# Side-chain replacements in a nanobody against glycerol operon regulatory protein

A glutamine near the end of a helix marks the site that this nanobody (VHH) is modelled to occupy on its target, glycerol operon regulatory protein. Its amide can both donate and accept hydrogen bonds, so several binder side chains can engage it at once. Every structure and every effect on binding described here is predicted by computation, not measured.

Target sequence: MTEQQGSGEAAAPGATTGAAMPSATTPGTTAPSPVTPKTARRRAAGVQSVDRALEILEVIHAHGGQLSLSELATQTGLPAPTAHRLLRTMIAKGYIRQLANRSYCLGEKLILLGEAAAARA

Starting nanobody: QVQLVESGGALVQPGGSLRLSCAASGFLSSLDVMQWYRQAPGKEREWVAGINLRRGTNHYEDSVEGRFTISRDDARNTVYLQMNSLKPEDTAVYYCAANIYLSLSRKAEYWGQGTQVTVSS

Computed backbone of the complex, before any changes:
């Protein structure tokens, strides 16, 4: 049985600083980006999660129609718990379906949306 | 064009360790993901581990997590798979794969020739 380390984390009573608290303020400010009409949209809090959900659909399509959670997380660069939460939402909305082998594929909602898009072309 | 060269496959006893290498060369400016797959005789190829090089995230199939570690050497454009506690069911040809953006919406996937790992029982 391996105890862990942790016993050294007892708060060090005399380790308090006296005081020298330099603020570890961040160094430089990032150079300002050029102003464009799209800058405001890129700052919206929900834009990133929309981008990630759409990328999940595209990654599944590019990889033969199904991928495991770990493969999806690798291709998107997301932590596995984050990818899993997006997938649960997409499953609830019909965009993704989980297969019996636990991998994920495109869901039937995409057929409906694709038919509507094609009808307007 | 991108070339991938795997090396390090060998015959080992159960419980042993190996380190596989995958060196990438060619046009690598948009290299996004490097991955390991394996294929045992008579079985489908299965995903083992992957690294998203732009985001620095690592992912593993459940049966190897805790035993295998993927890592990278950016100076040499090489990814490694350290395999510990090897079991007879790890016997397979191990393939390296890389995903490279050709354009904003298109990834290409390149494969190495494979390296044989045999864990004798």

Numbering runs sequentially along each chain, not by an antibody scheme. The glutamine is target Gln75, which at the start hydrogen-bonds to binder Gln35, Asn99 and Lys107. Of the binder's three recognition loops, CDR1 and CDR3 meet this residue, while CDR2 lies along the target from Ala73 to Gly77. The starting design serves as the first lead.

## Variant 1: N52Y

The CDR2 replacement N52Y ranks far lower than the start. Binder Asn52 hydrogen-bonds to the backbone of target Thr74 and rests against Gly77. With tyrosine, no reliable complex is predicted, perhaps because the ring cannot fit where the small amide approaches the main chain.

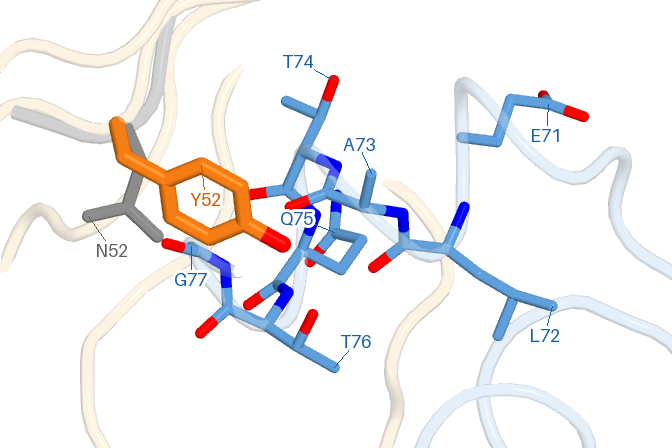
N52Y near target Thr74 and Gly77, with the old side chain in gray, the new one in orange and target residues in blue. Each close-up shows one of several predicted models, with close polar atoms joined by dashes; the text goes by what most predictions agree on, which may be fewer bonds.

## Variant 2: N52H and T57H

Combining N52H and T57H in CDR2 is computed to be unfavorable. The Asn52 amide is again removed, and binder Thr57, which only grazes target Gly77, gives way to a ring. The binder's placement becomes uncertain. Crowding is plausible, but neither histidine can be blamed alone.

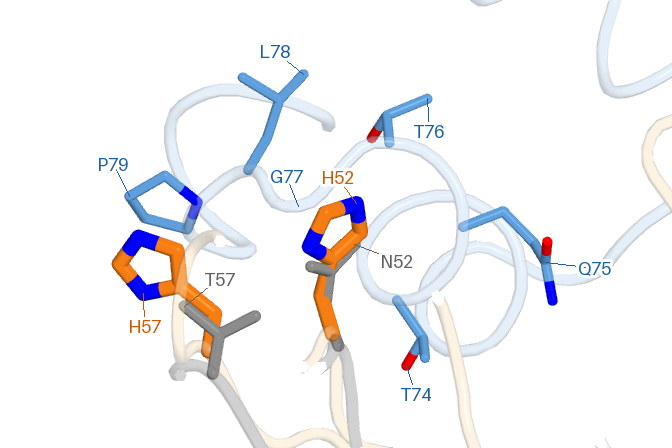
N52H and T57H beside the target stretch from Thr74 to Pro79.

## Variant 3: S105G

S105G, in CDR3, ranks higher and becomes the current lead. Binder Ser105 has no consistent partner, whereas glycine brushes target Glu58, His61 and Ala62, and the nanobody sits differently on the site. Such light contact suggests that the benefit comes from glycine's small size or backbone freedom.

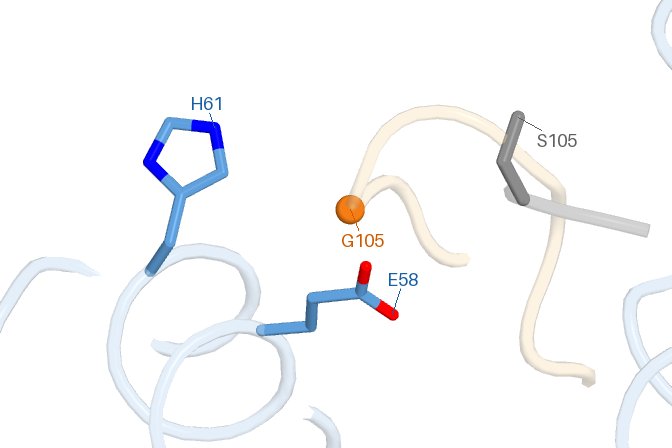
S105G near target Glu58 and His61.

## Variant 4: L102G

Placing glycine elsewhere in CDR3 with L102G is computed to be strongly unfavorable. Binder Leu102 makes only glancing contact with target Lys38, too little to explain why the variant has no dependable pose. The leucine may help hold the loop in shape.

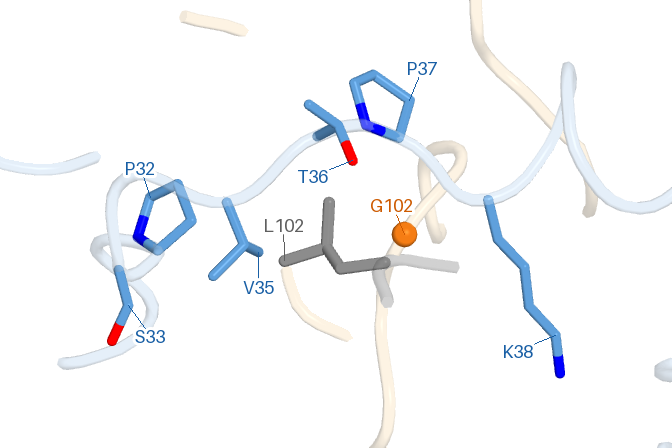
L102G near target Thr36, Pro37 and Lys38.

## Variant 5: H59L

With H59L in CDR2, the design ranks far lower. In the current lead, binder His59 lies against target Ser70 and Ala73 and hydrogen-bonds to both the backbone and side chain of Thr74. A leucine side chain cannot make these bonds, which may be why no convincing complex emerges.

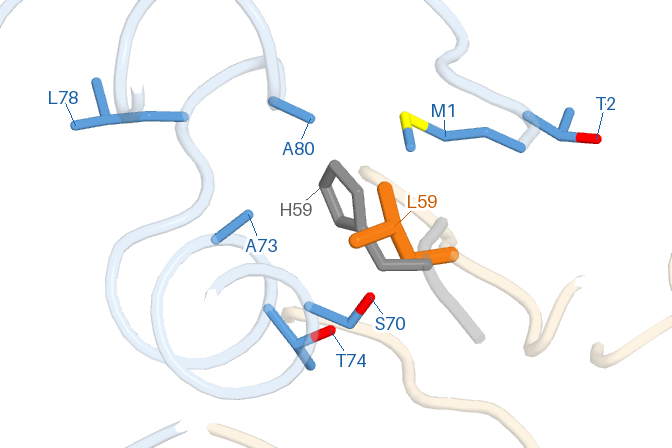
H59L among target Ser70, Ala73 and Thr74.

## Variant 6: N52Y in the Gly105 background

Tried on the current lead, N52Y again ranks far lower. Here binder Asn52 bonds to the backbone of target Gln75 as well as Thr74, still beside Gly77. Tyrosine leaves the pose unresolved in both backgrounds, suggesting that this helix end needs a compact polar partner.

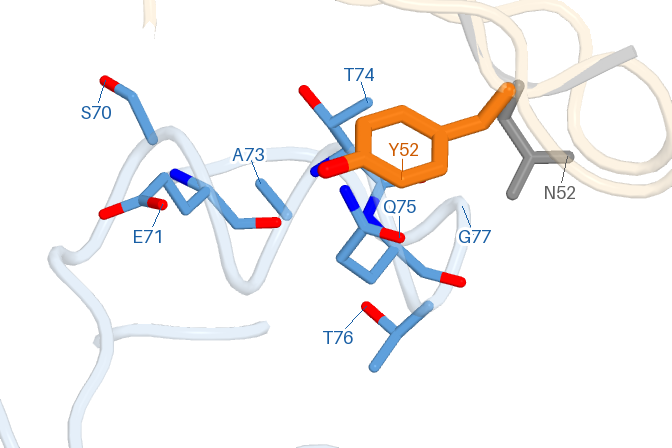
N52Y overlaid on the current lead's pose, near target Thr74, Gln75 and Gly77.

## Variant 7: V33Q

The CDR1 replacement V33Q is computed to be highly unfavorable. Binder Val33 sits against target Gln75, and with glutamine in its place the nanobody cannot be positioned reliably. A longer, polar side chain may disturb the hydrogen bonds around Gln75.

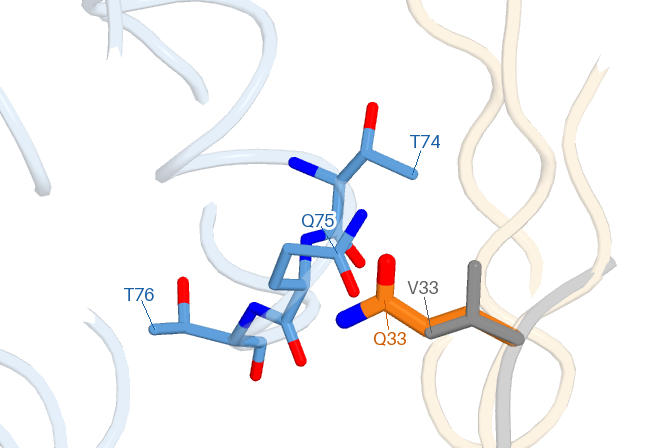
V33Q beside target Thr74, Gln75 and Thr76.

## Variant 8: G105V

G105V ranks lower, so glycine stays. Valine turns light CDR3 contact into packing against target Glu58 and His61, and binder Leu104 also reaches Glu58. However, the pose shifts, and binder Trp47 in the framework loses contact with target Thr74. Added packing in one place appears to cost fit in another.

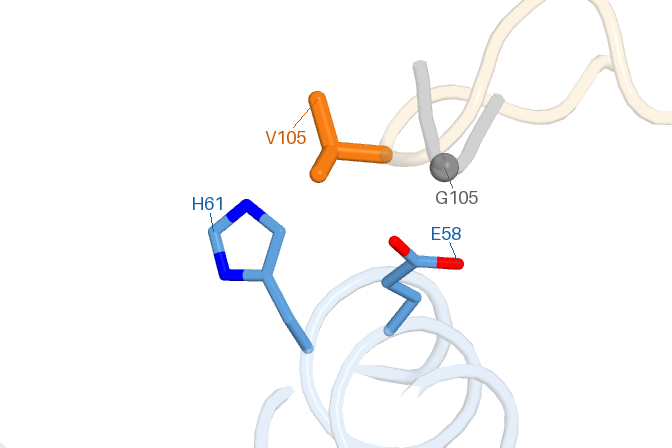
G105V next to target Glu58 and His61.

## Variant 9: K107M

In CDR3, K107M is computed to be strongly unfavorable. Binder Lys107 lies along target Ala62 and His63 in the current lead. Methionine has a similar reach, yet gives no trustworthy pose. The charged amine may therefore matter, although these packing contacts do not show how.

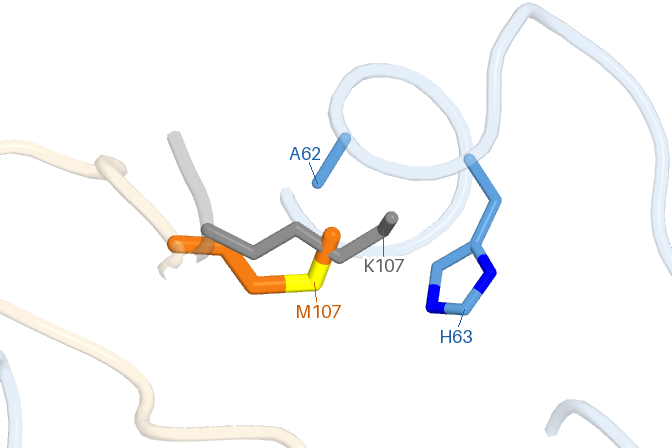
K107M beside target Ala62 and His63.

## Variant 10: S30I

S30I, in CDR1, ranks far lower. Binder Ser30 has no lasting contact with the target, and the isoleucine variant has no well-defined placement. The contacts do not explain this result, though a branched, nonpolar side chain could alter the loop.

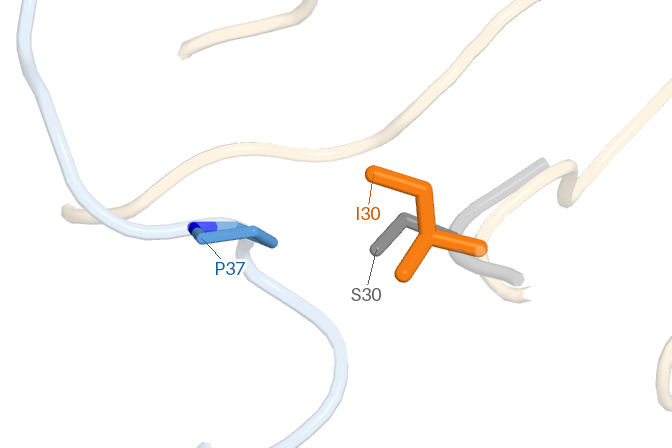
S30I with target Pro37.

## Variant 11: T57V

The CDR2 replacement T57V is computed to be favorable and joins Gly105 in the current lead. Binder Thr57 only skims target Gly77, while valine settles against it in a changed pose. Exchanging a hydroxyl for a methyl preserves shape and probably suits a glycine, which offers no polar side chain to pair with.

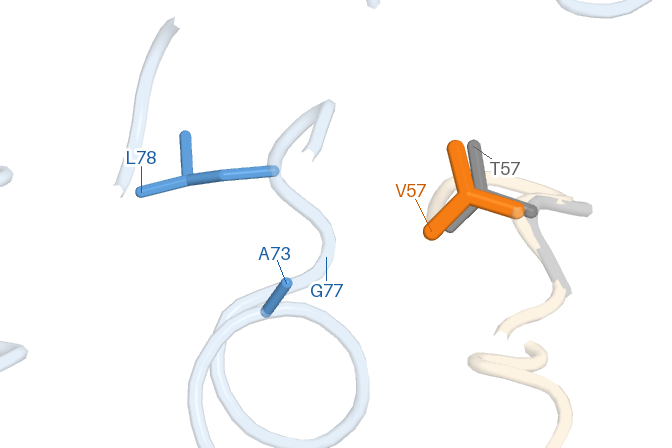
T57V near target Ala73, Gly77 and Leu78.

## Variant 12: L104Y and K107L

Together, L104Y and K107L in CDR3 rank far lower. Binder Leu104 has marginal contact with target His61, and Lys107 rests on target Ala62 and His63. No credible complex remains after the change. This agrees with K107M, but the bulky tyrosine could also contribute.

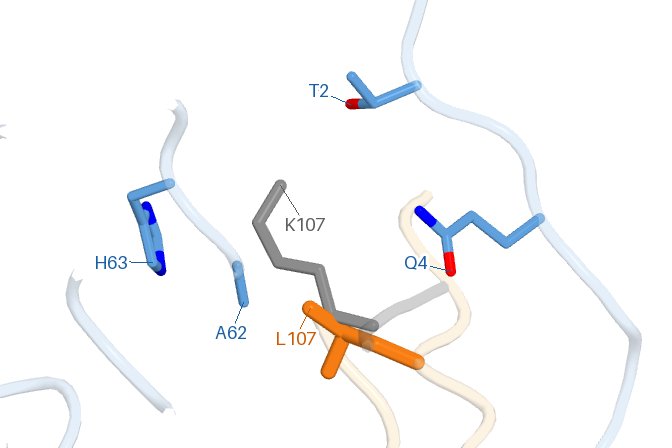
K107L near target Ala62 and His63.

## Variant 13: K107A and E109D

The CDR3 pair K107A and E109D is computed to be very unfavorable. Binder Ala107 makes a backbone hydrogen bond to target His63 in place of lysine's packing, while position 109 has no stable contact before or after. As the pose shifts, binder Tyr101 loses its packing against target Val59 and His63 and its hydrogen bond to His63. That loss may explain the drop, though the two replacements cannot be separated.

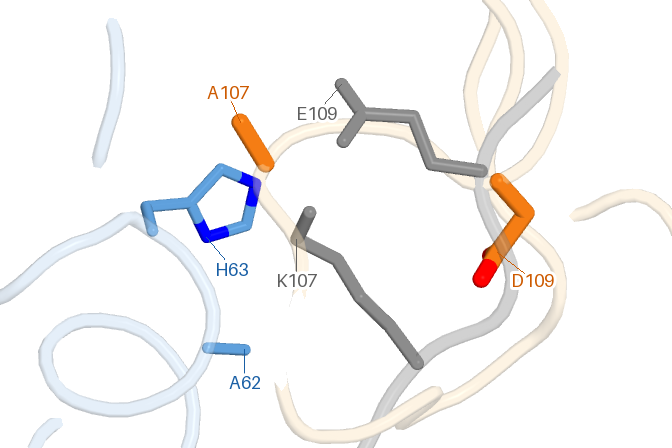
K107A and E109D with target Ala62 and His63.

## Variant 14: L28I and L53K

A variant carrying L28I in CDR1 and L53K in CDR2 ranks lower. Neither binder position engages the target consistently in either design. The pose changes, but direct contacts offer no reason.

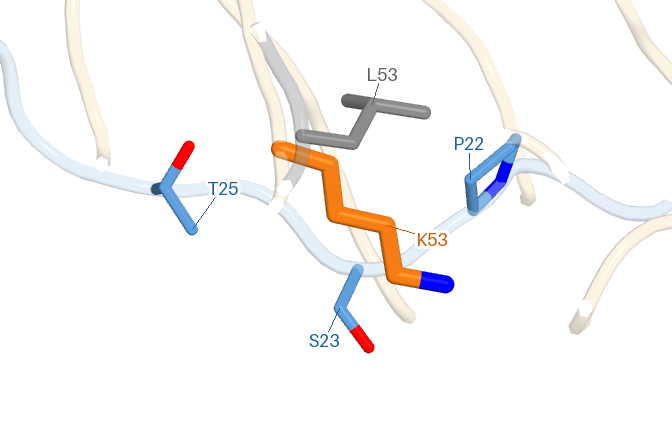
L53K with target Pro22, Ser23 and Thr25.

## Variant 15: L53A

On its own, L53A is computed to be unfavorable. The pose shifts although neither leucine nor alanine keeps contact with the target. Any role for binder Leu53 is probably indirect, such as supporting the loop beside Asn52.

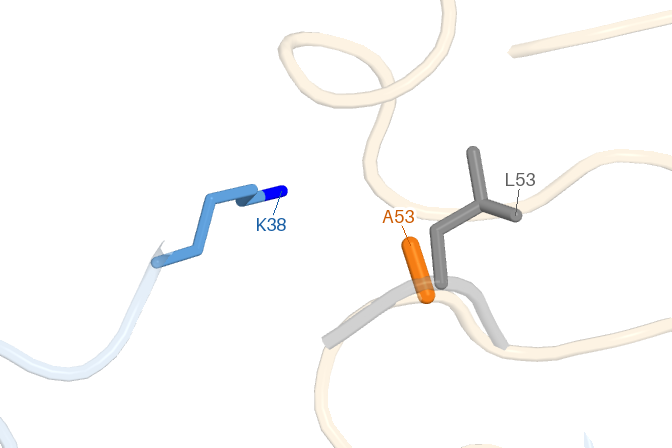
L53A with target Lys38.

## Variant 16: R54K and H59S

R54K with H59S, both in CDR2, ranks higher and becomes the current lead. Binder position 54 has no persistent partner either way. Binder His59 had spread across target Ser70, Ala73, Thr74, Pro79 and Ala80, bonding to the backbone of Leu78. Serine instead sits against target Ser70 and hydrogen-bonds to its backbone and to Thr74.

In the shifted pose, the backbone of binder Gly50 also bonds to target Thr74, and binder Val57 reaches target Ala73. A small polar residue may allow a closer approach while supplying bonds that leucine cannot, but a contribution from R54K is not excluded.

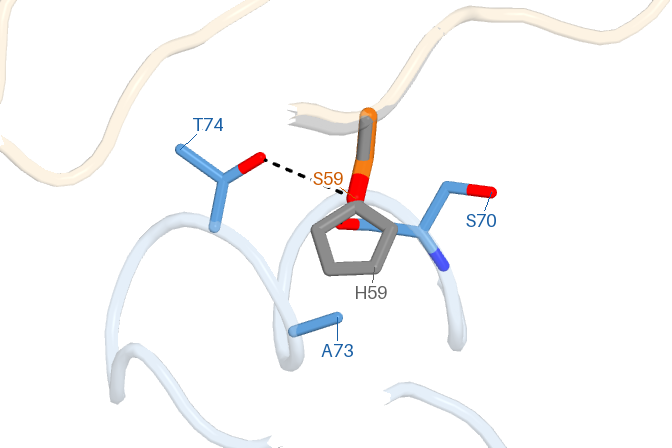
H59S beside target Ser70, Ala73 and Thr74.

## The final design: R54K, T57V, H59S and S105G

Variant 16 is the best overall and ranks far higher than the start. Its interface is predicted with moderate confidence.

Final nanobody: QVQLVESGGALVQPGGSLRLSCAASGFLSSLDVMQWYRQAPGKEREWVAGINLKRGVNSYEDSVEGRFTISRDDARNTVYLQMNSLKPEDTAVYYCAANIYLSLGRKAEYWGQGTQVTVSS

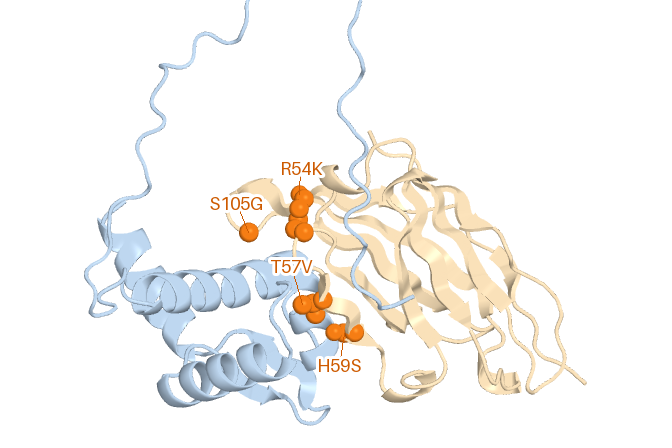
The final complex, with the target in pale blue, the binder in pale orange and the replacements R54K, T57V, H59S and S105G as orange spheres.

## What this target wants from a binder

The predictions favor polar partners around target Gln75, supplied by binder Gln35, Asn99 and Tyr101, with compact, nonpolar Val33 alongside. At the helix end they favor small CDR2 side chains: Asn52 to bond to the target backbone, Val57 to cover target Ala73 and Gly77, and a hydrogen-bonding residue at 59, with serine, tested only alongside Lys54, ranking highest. Binder Arg55 adds a modelled salt bridge to target Glu55, while framework Trp47 and Tyr60 meet target Ser70, though none of these three is varied.

Against target His61 to His63, the predictions favor binder Gly105 and Lys107, with Tyr101 keeping its hold on His63. They disfavor rings at binder position 52, glutamine at 33, leucine at 59, valine at 105 and nonpolar substitutes for Lys107. They also favor keeping binder Ser30, Leu53 and Leu102, since a residue with little or no target contact can still matter to predicted binding.